# An antibody Fv against a ParE-like toxin

The starting design was an antibody Fv seated across the helices and N-terminal strand of a ParE-like toxin, from a type II ParDE toxin-antitoxin system of Anaeroplasma. The structures and binding changes here were predicted by computation, not observed in experiments.

Target: MIYSYELTDLVIKDIDDTLNYISNKLCNKKAAIDLMNNIEACINNICAFPLSYSNCNYYLIKDDSIRHAVIKNYILVFKIYDNKIIFLRFKYSKQNKIL

Starting design: VH: QVQLVQSGAEVKKPGSSVKVSCKASGGESDKPHFGWVRQAPGQGLEWVGSVFMLIGYANYARKFQGRVTITADKSSNIAYMELTSLRFEDTAVYYCARLRYYRISFSSDPDDDKVQVWGQGTTVTVSS VL: QSALTQPPSASGSPGQSVTISCTGTYNDGVNFNRISWYQQHAGKVPKLMIFEISNRPSGVPDRFSGSKSGNTASLTVSGLQAEDEADYYCSSQKILNFEGVFGGGTKLTVL

In silico complex, binder last:
């Protein structure tokens, strides 16, 4: 079963800010393109196999429907509803260690 | 009030090149993606390629690989499509379109995030 | 060859329903969670009617609906009206890098 998905304004901004930083501030366009393609592949795999990803404590609330995927040094945080996946945040994993 | 305005019609000879421009103006001018689609007379829509302006990444349909270059000028918000080694079958209307089309569940933004905008089209005629 | 296959034509009488199919023939290149449908009247720019399988942009009548089953997306036009006579294209695009493809198109005739 393949889930439908939704991207929040926050996750879109997180991704765009990260790609812009790598490409334009770090002057590494190739790394930005590679990360973009890895995120694309990850989103598609999450929509096919959302339960293969670990629970996430990102929001400091125990919620079995909130999970994450690791992409290089970043995490992609998502929530599972019925037959939907909602992509919530995309963050550098070391910056978002909370409690 | 978003508009995509394309450059004017062109008549070209086989073997030459054409460069079509597309300027975004209005509330959508900071959106980072442009796509190019063509339609030959009496034929269907055909994907040419796209550019992600934020990082300068261009992506081309296999049919056009090696003959097309899609670029963008972020400062002026203009995208370009250049097609080289023109053939008679390249006679078509060439459209640019805004491509940022994510599904957003919690957005209260205006419908401009959900509305795809197309340029008016640029007719390119390849004739001897 | 297009990775998305549509019937070349479809027809119906006013008030009837017509369904146009869009079937994937290239497993590696098509994302069936991102099928869009475009309407094009002769001499006009294409208009987005459905995006991401079943969502209608603002201003599109609710008699246009989309669905998916396996590798087949469907556009259904109910309550056919004369102005629905047009060409209809399905399309698939990737999320971030915007690789895209169009189906061959379906000419809808209102009888």
């Amino acid at each position: 079963m393949i889930y439908s998905y939704e991207l929040t304004d926050l996750v879109i901004k997180d991704i765009d800010d990260t790609l812009n930083y790598i490409s334009n501030k770090l002057c590494n366009k190739k790394a930005a393109i590679d990360l973009m393609n890895n995120i694309e592949a990850c989103i598609n795999n999450i929509c096919a196999f959302p339960l293969s990803y670990s629970n996430c404590n990102y929001y400091l609330i125990k919620d079995d429907s909130i999970r994450h995927a690791v992409i290089k040094n970043y995490i992609l945080v998502f929530k599972i509803y019925d037959n939907k996946i909602i992509f919530l945040r995309f963050k550098y994993s070391k910056q978002n260690k909370i409690l | 009030q978003v508009q995509l305005v394309q450059s004017g019609a062109e008549v070209k000879k086989p073997g030459s090149s054409v460069k079509v421009s597309c300027k975004a103006s209005g509330g959508e001018s900071d959106k980072p993606h442009f796509g190019w689609v063509r339609q030959a007379p009496g034929q269907g829509l055909e994907w040419v390629g796209s550019v992600f302006m934020l990082i300068g990444y261009a992506n081309y349909a296999r049919k056009f690989q090696g003959r097309v270059t899609i670029t963008a000028d972020k400062s002026s918000n203009i995208a370009y499509m250049e097609l080289t080694s023109l053939r008679f079958e390249d006679t078509a209307v060439y459209y640019c379109a805004r491509l940022r089309y994510y599904r957003i569940s919690f957005s209260s933004d205006p419908d401009d995030d959900k509305v795809q905008v197309w340029g008016q089209g640029t007719t390119v005629t390849v004739s001897s | 060859q297009s990775a998305l296959t549509q019937p070349p034509s479809a027809s119906g009488s006013p008030g009837q329903s017509v369904t146009i199919s869009c079937t994937g023939t290239y497993n590696d290149g098509v994302n069936f969670n991102r099928i869009s449908w475009y309407q094009q009247h002769a001499g006009k720019v294409p208009k987005l009617m459905i995006f991401e399988i079943s969502n209608r942009p603002s201003g599109v009548p609710d008699r246009f609906s989309g669905s998916k089953s396996g590798n087949t997306a469907s556009l259904t036009v109910s309550g056919l009206q004369a102005e629905d006579e047009a060409d209809y294209y399905c399309s698939s695009q990737k999320i971030l890098n915007f690789e895209g493809v169009f189906g061959g198109g379906t000419k809808l005739t209102v009888l």

Binder residues are tagged HC (heavy chain) or LC (light chain), and untagged residues belong to the toxin. Numbering runs sequentially along each chain and follows no antibody scheme.

HC CDR2 covered the helical face around Leu19, Ile33 and Met36. HC CDR3 followed the strand from Glu6 to Thr8 and formed a salt bridge with Asp16. LC CDR3 lay over Met36, Ile39 and Glu40, while the other LC loops met Tyr3 and Tyr5.

## The CDR3 loops and the toxin's strand

The thing to know about the first candidate, HC p.Ser105Ile/p.Ser107Arg with LC p.Ile95Pro, is that it left predicted binding about where it started. HC Ile105 traded a hydrogen bond to Glu6 for contact with Thr8 and a backbone hydrogen bond to Asp9, which HC Arg107 only grazed. LC Pro95 kept Tyr5 and Glu40 and picked up Leu7, but lost Ile43 and the backbone bond to Glu40. Gains and losses may have cancelled, and the starting design stayed.

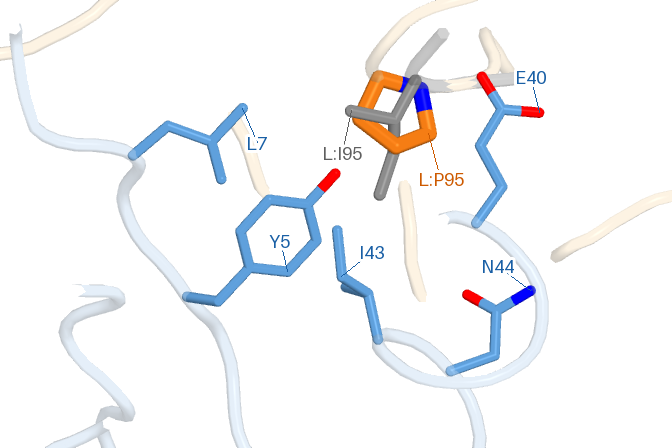
LC p.Ile95Pro near Tyr5, Leu7, Glu40 and Ile43, with the old side chain gray, the new one orange and toxin residues blue. Here and below, any dashes link polar atoms that lie close in one sampled model; the description keeps to bonds found in a majority of the models.

Taken as a set, HC p.Tyr102Arg/p.Arg103His/p.Phe106Pro with LC p.Ile95Ser appeared to disfavor modelled binding heavily. The complex could not be placed reliably. The mutations removed aromatic rings from Leu7, Ile12 and Thr8, the salt bridge to Glu6 and a greasy contact with Tyr5, and any of these losses could have mattered.

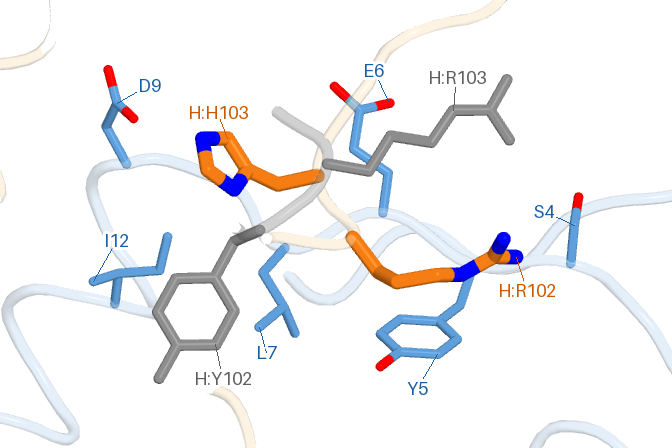
HC p.Tyr102Arg/p.Arg103His beside Glu6, Leu7, Asp9 and Ile12.

## The helical face and its margins

Predicted binding strength for HC p.Leu54His/p.Ile55Thr with LC p.Glu52Ile/p.Leu96Asn was far lower than for the starting design. No dependable pose emerged. HC Leu54 had rested on Asp16 and Asn20, HC Ile55 on Leu19 and Ile33, and LC Leu96 on Met36 and Ile39. Making them all more polar plausibly weakened the hydrophobic core, while LC Ile52 could not hydrogen-bond to Tyr5 as glutamate had.

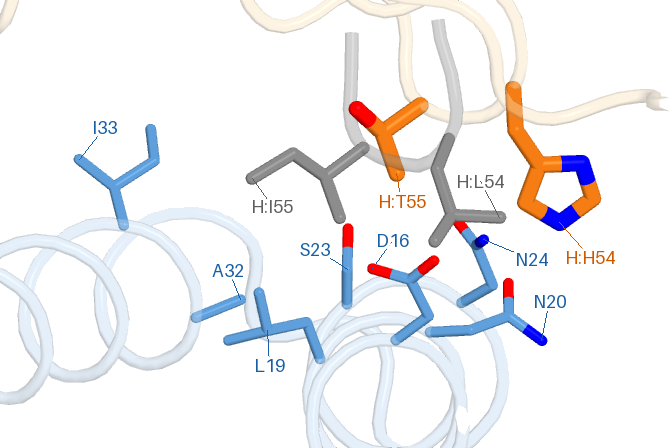
HC p.Leu54His/p.Ile55Thr laid onto the earlier pose, near Asp16, Leu19, Ser23 and Ile33.

Flagging HC p.Phe52Asp: it was predicted to be far looser than the starting design. The phenyl ring had leaned on Met36, and without it the binding mode became uncertain. A carboxylate beside a hydrophobic patch, and near the like-charged Asp16, was probably a poor match on both counts.

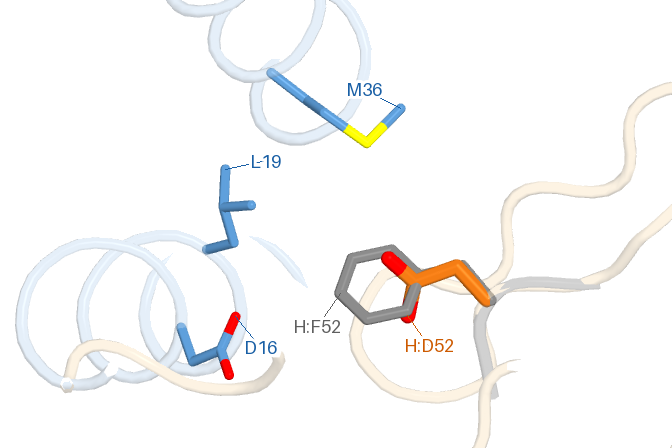
HC p.Phe52Asp laid onto the earlier pose, with Asp16, Leu19 and Met36.

The thing to know about HC p.Ser105Lys is that it left the modelled interaction essentially alone. Lysine lay against Glu6 in place of serine's hydrogen bond but formed no salt bridge, so a nearby opposite charge apparently bought little. The starting design was retained.

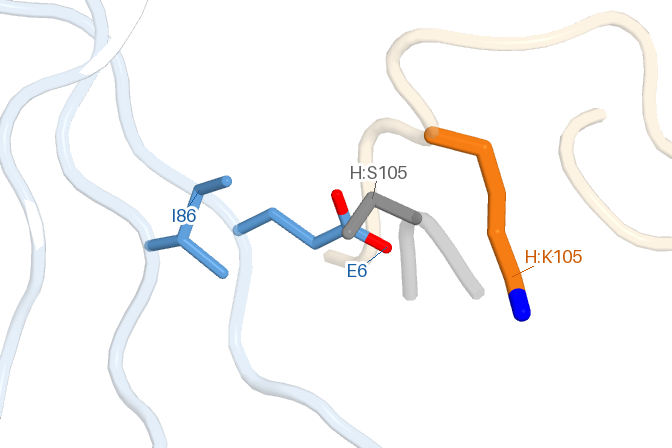
HC p.Ser105Lys next to Glu6 and Ile86.

Taken together, HC p.Lys31Arg/p.Phe52Tyr with LC p.Ile95Pro appeared to favor predicted binding, and this became the best design so far. HC Tyr52 kept Met36, reached Leu19 and hydrogen-bonded to Asp16. Neither residue at HC 31 held a lasting contact, LC Pro95 stayed on Tyr5 and Glu40, and HC Ser105 switched from Glu6 to Asp9. Tyrosine is a tempting explanation, since it adds a hydrogen-bond donor without giving up the ring, but it was never tested alone.

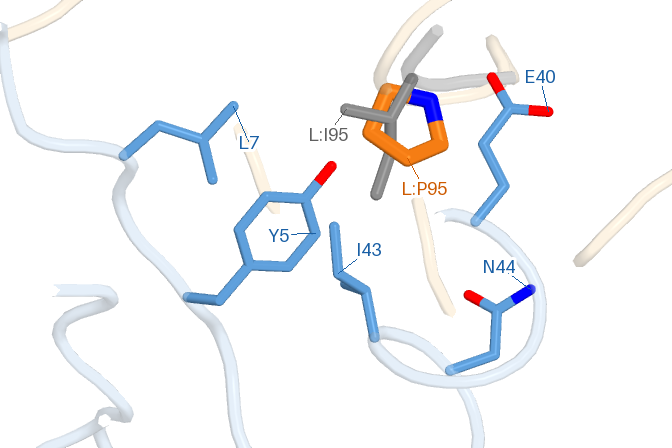
LC p.Ile95Pro among Tyr5, Leu7, Glu40, Ile43 and Asn44.

## The loops around Asp9, Leu19 and Glu40

Computed binding strength for HC p.Ile104Arg/p.Phe106Asp with LC p.Asn31Thr/p.Lys94Ser fell far below that of the best design so far. HC Arg104 only brushed Asp9, where isoleucine had sat firmly, and HC Asp106 lost the ring's contact with Leu10. The shorter LC residues gave up a hydrogen bond to Asn44 and most of the contact with Glu40. The pose shifted, and LC Glu52 let go of Tyr5, suggesting that these outer contacts together helped hold the orientation.

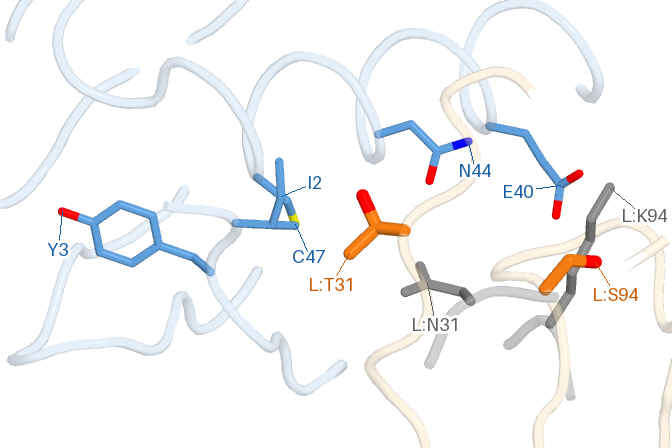
LC p.Asn31Thr/p.Lys94Ser near Glu40, Asn44 and Cys47, with the old binder laid onto the new pose.

Flagging HC p.Tyr57Trp with LC p.Lys94Tyr/p.Pro95Lys: it was expected to be much looser than the best design so far. The model found no convincing arrangement. Tryptophan may have crowded Ile33 and Met36, where tyrosine had fitted, or the larger LC side chains may have disturbed the loop's fit against Tyr5 and Glu40.

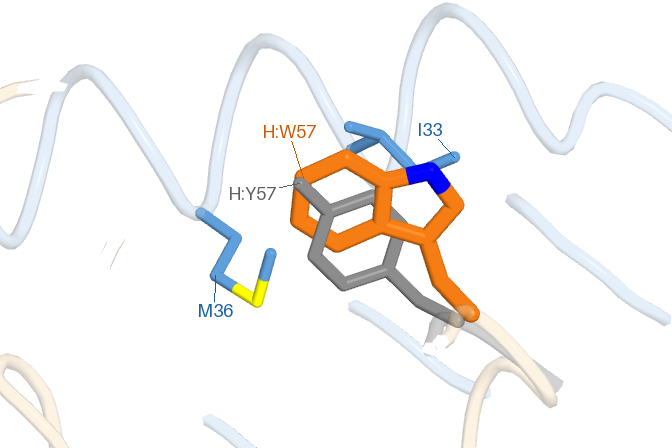
HC p.Tyr57Trp laid onto the earlier pose, facing Ile33 and Met36.

The thing to know about HC p.Ile55Leu/p.Ser105Leu with LC p.Phe51Leu is that it sharply weakened the predicted interaction. HC Leu55 kept Leu19 but moved from Ser23 toward Ala32 and Ile33. HC Leu105 gave up serine's side-chain bond to Asp9 and lay on Glu6 and Ile86, while the LC framework mutation removed a faint touch on Glu6. Elsewhere, HC Leu54 lost its backbone bond to Asn24 and HC Arg100 its salt bridge to Asp16. The new hydrophobic contacts apparently could not repay these polar losses.

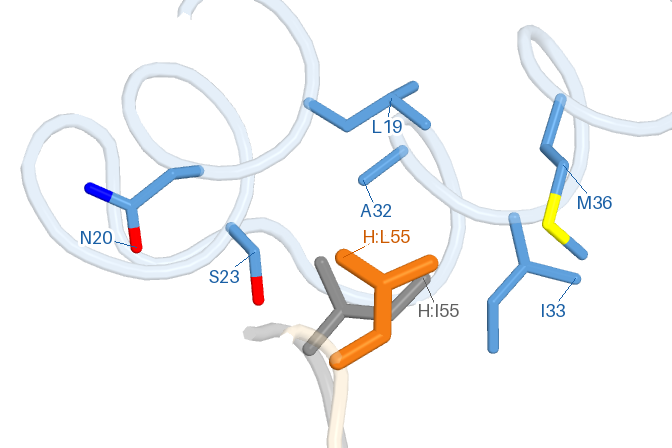
HC p.Ile55Leu among Leu19, Ser23, Ala32 and Ile33.

Taken on its own, LC p.Asn97Ser appeared to favor modelled binding, and it was carried forward in the new best design so far. Serine kept the Met36 contact and the backbone bond to Glu40, and added a side-chain hydrogen bond to that glutamate. The short hydroxyl probably met the carboxylate better than the longer amide could, although hydrogen bonds to Asp9 and Asn44 were lost elsewhere.

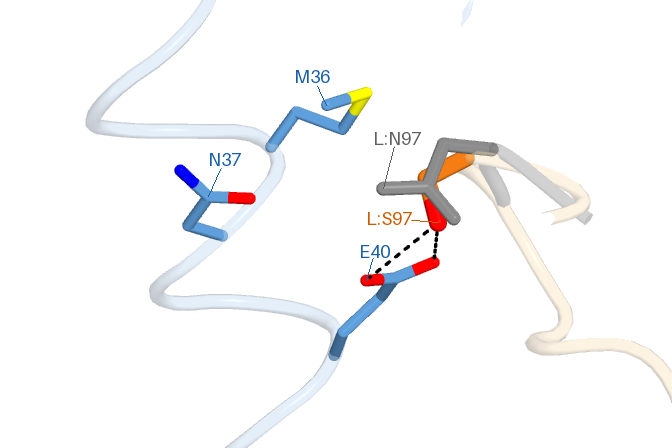
LC p.Asn97Ser beside Met36, Asn37 and Glu40.

Predicted binding strength for HC p.Ile55His was lower than for the best design so far. Histidine still touched Leu19 but lost Ser23, and neighboring HC Gly56 lost its backbone bond to Lys29. A flat, polar ring seemed to fit this spot less well than a branched aliphatic chain.

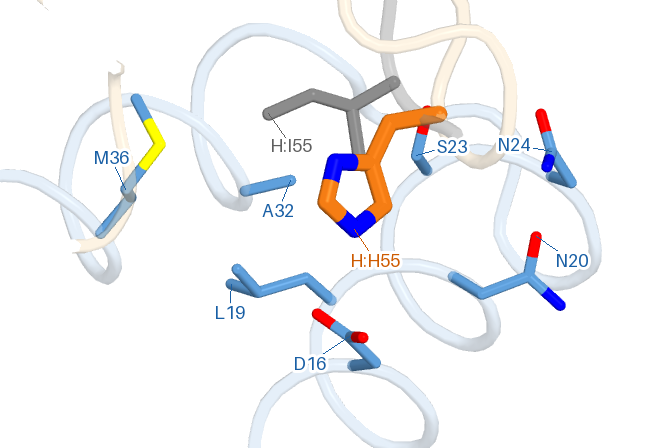
HC p.Ile55His near Leu19, Asn20, Ser23 and Ala32.

Flagging HC p.Gly56Val/p.Phe106Leu with LC p.Leu96Lys: it was predicted to be far looser than the best design so far. No pose could be trusted. LC Leu96 had nestled among Ile15, Met36 and Ile39, where burying a charge would probably be costly even with Glu40 nearby. Valine may also have strained the HC backbone by Lys29, whereas HC Phe106 had no persistent contact to lose.

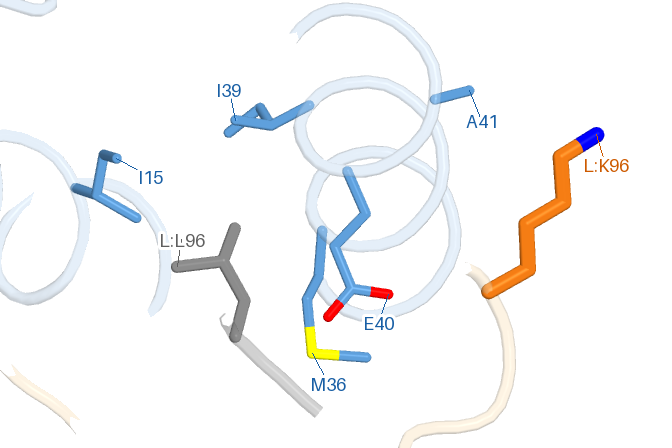
LC p.Leu96Lys laid onto the earlier pose, among Ile15, Met36, Ile39 and Glu40.

The thing to know about HC p.Ile55Ser is that it greatly weakened the computed interaction. The model could no longer settle on a placement. Serine presumably left Leu19 uncovered, and its larger penalty compared with histidine suggests that bulk mattered here as well as hydrophobicity.

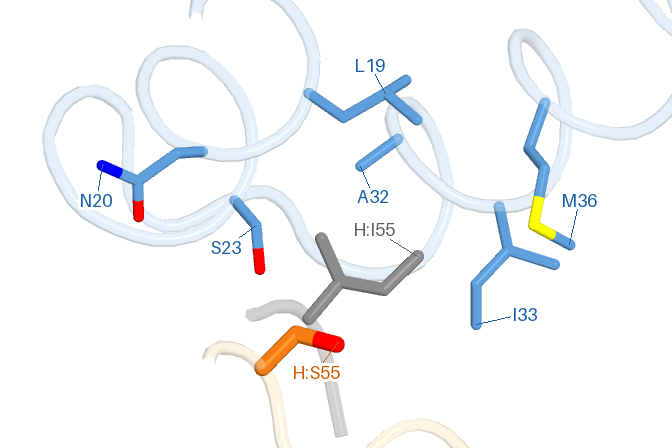
HC p.Ile55Ser laid onto the earlier pose, near Leu19, Ser23 and Ile33.

Taken as a group, HC p.Gly56Thr/p.Ser108Thr with LC p.Leu96Met appeared to disfavor predicted binding. HC Thr56 kept the backbone bond to Lys29, and HC 108 stayed clear of the toxin. LC Met96 reached Ile43, but both it and LC Ser97 lost Met36. That may have been the cost, though HC CDR3 gained backbone bonds to Leu7 and the contacts do not settle the cause.

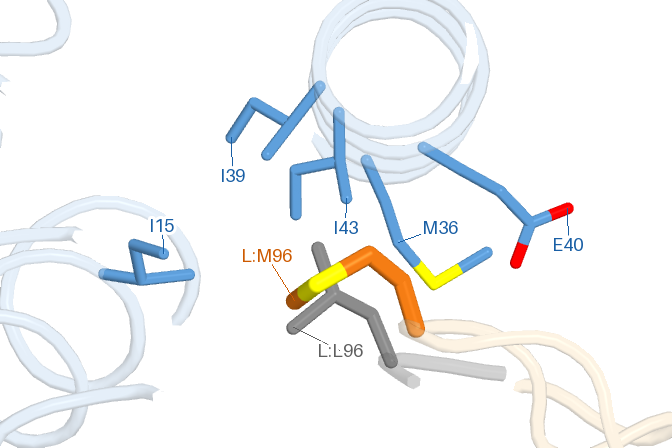
LC p.Leu96Met among Ile15, Met36, Ile39, Glu40 and Ile43.

## The rim at Lys29 and Asn44

Modelled binding strength for HC p.Gly56Asp/p.Tyr101Arg/p.Arg103Phe with LC p.Asn33Leu was higher than for the best design so far, which it replaced. HC Asp56 added a salt bridge to Lys29. HC Arg101 lay along Ile12, which tyrosine had only skimmed, and paired with Asp16. HC 103 was marginal before and after. LC Leu33 traded a hydrogen bond to the Tyr3 backbone for a broad contact spanning Ile2, Tyr5, Asn44 and Cys47. Charge matching and better packing could both have helped, but no mutation was isolated.

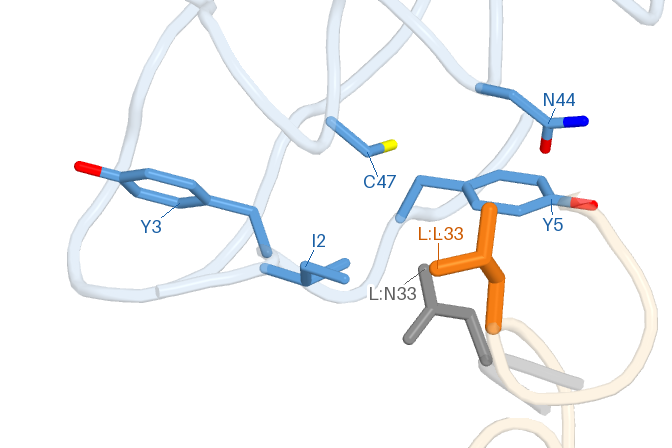
LC p.Asn33Leu among Ile2, Tyr3, Tyr5, Asn44 and Cys47.

Flagging HC p.Phe103Tyr with LC p.Leu33Val/p.Arg34Val/p.Ser97Asn: it was expected to be far looser than the best design so far. HC Tyr103 settled onto Leu7, Asp9 and Ile12, while HC Tyr102 lost the latter two. The short LC valines left the Ile2 and Cys47 patch and almost released Tyr5. LC Asn97 gave up the side-chain bond to Glu40, undoing a mutation that had helped by itself, so it probably contributed.

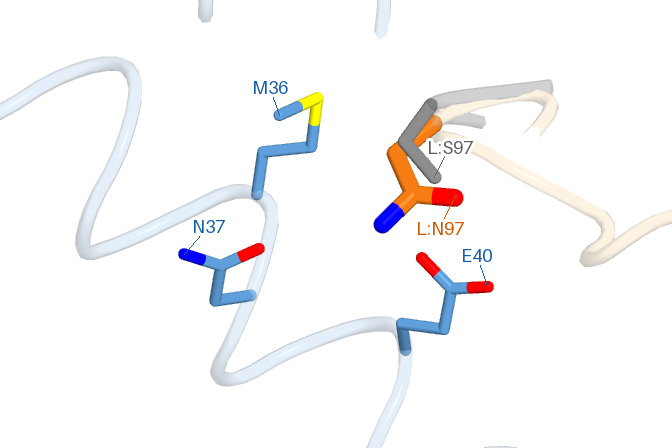
LC p.Ser97Asn beside Met36, Asn37 and Glu40.

## The interface as a whole

The best design overall carried HC p.Lys31Arg/p.Phe52Tyr/p.Gly56Asp/p.Tyr101Arg/p.Arg103Phe and LC p.Asn33Leu/p.Ile95Pro/p.Asn97Ser. It was predicted to bind far better than the start, with a confidently modelled interface.

Final design: VH: QVQLVQSGAEVKKPGSSVKVSCKASGGESDRPHFGWVRQAPGQGLEWVGSVYMLIDYANYARKFQGRVTITADKSSNIAYMELTSLRFEDTAVYYCARLRRYFISFSSDPDDDKVQVWGQGTTVTVSS VL: QSALTQPPSASGSPGQSVTISCTGTYNDGVNFLRISWYQQHAGKVPKLMIFEISNRPSGVPDRFSGSKSGNTASLTVSGLQAEDEADYYCSSQKPLSFEGVFGGGTKLTVL

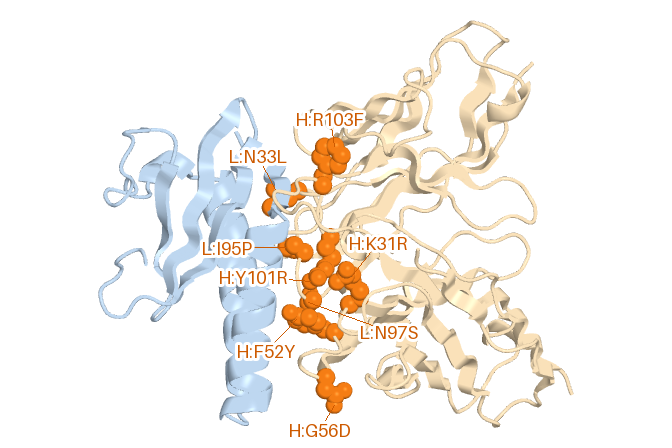
The final complex, with the toxin pale blue, the binder pale orange and side chains that differ from the start as orange spheres.

The predictions favored hydrophobic cover over the toxin's helices: an aromatic ring at HC 52, isoleucine at HC 55, tyrosine at HC 57 and leucine at LC 96, facing Ile15, Leu19, Ile33, Met36 and Ile39. Along the strand, the preferred design used HC Tyr102, Ile104 and Phe106, with LC Pro95, Leu33 and Arg34 around Tyr5.

Around that core, the predictions favored matched polar partners: HC Tyr52 and Arg101 for Asp16, HC Asp56 for Lys29, and a small hydroxyl at LC 97 for Glu40. Only that serine was isolated as a gain, while the others arrived in combinations.

The clearest things to avoid were aspartate at HC 52 and small or polar residues at HC 55. With less certainty, the predictions also argued against polar or charged residues at LC 96 and against shortening the LC side chains that reached Tyr5, Glu40 and Asn44.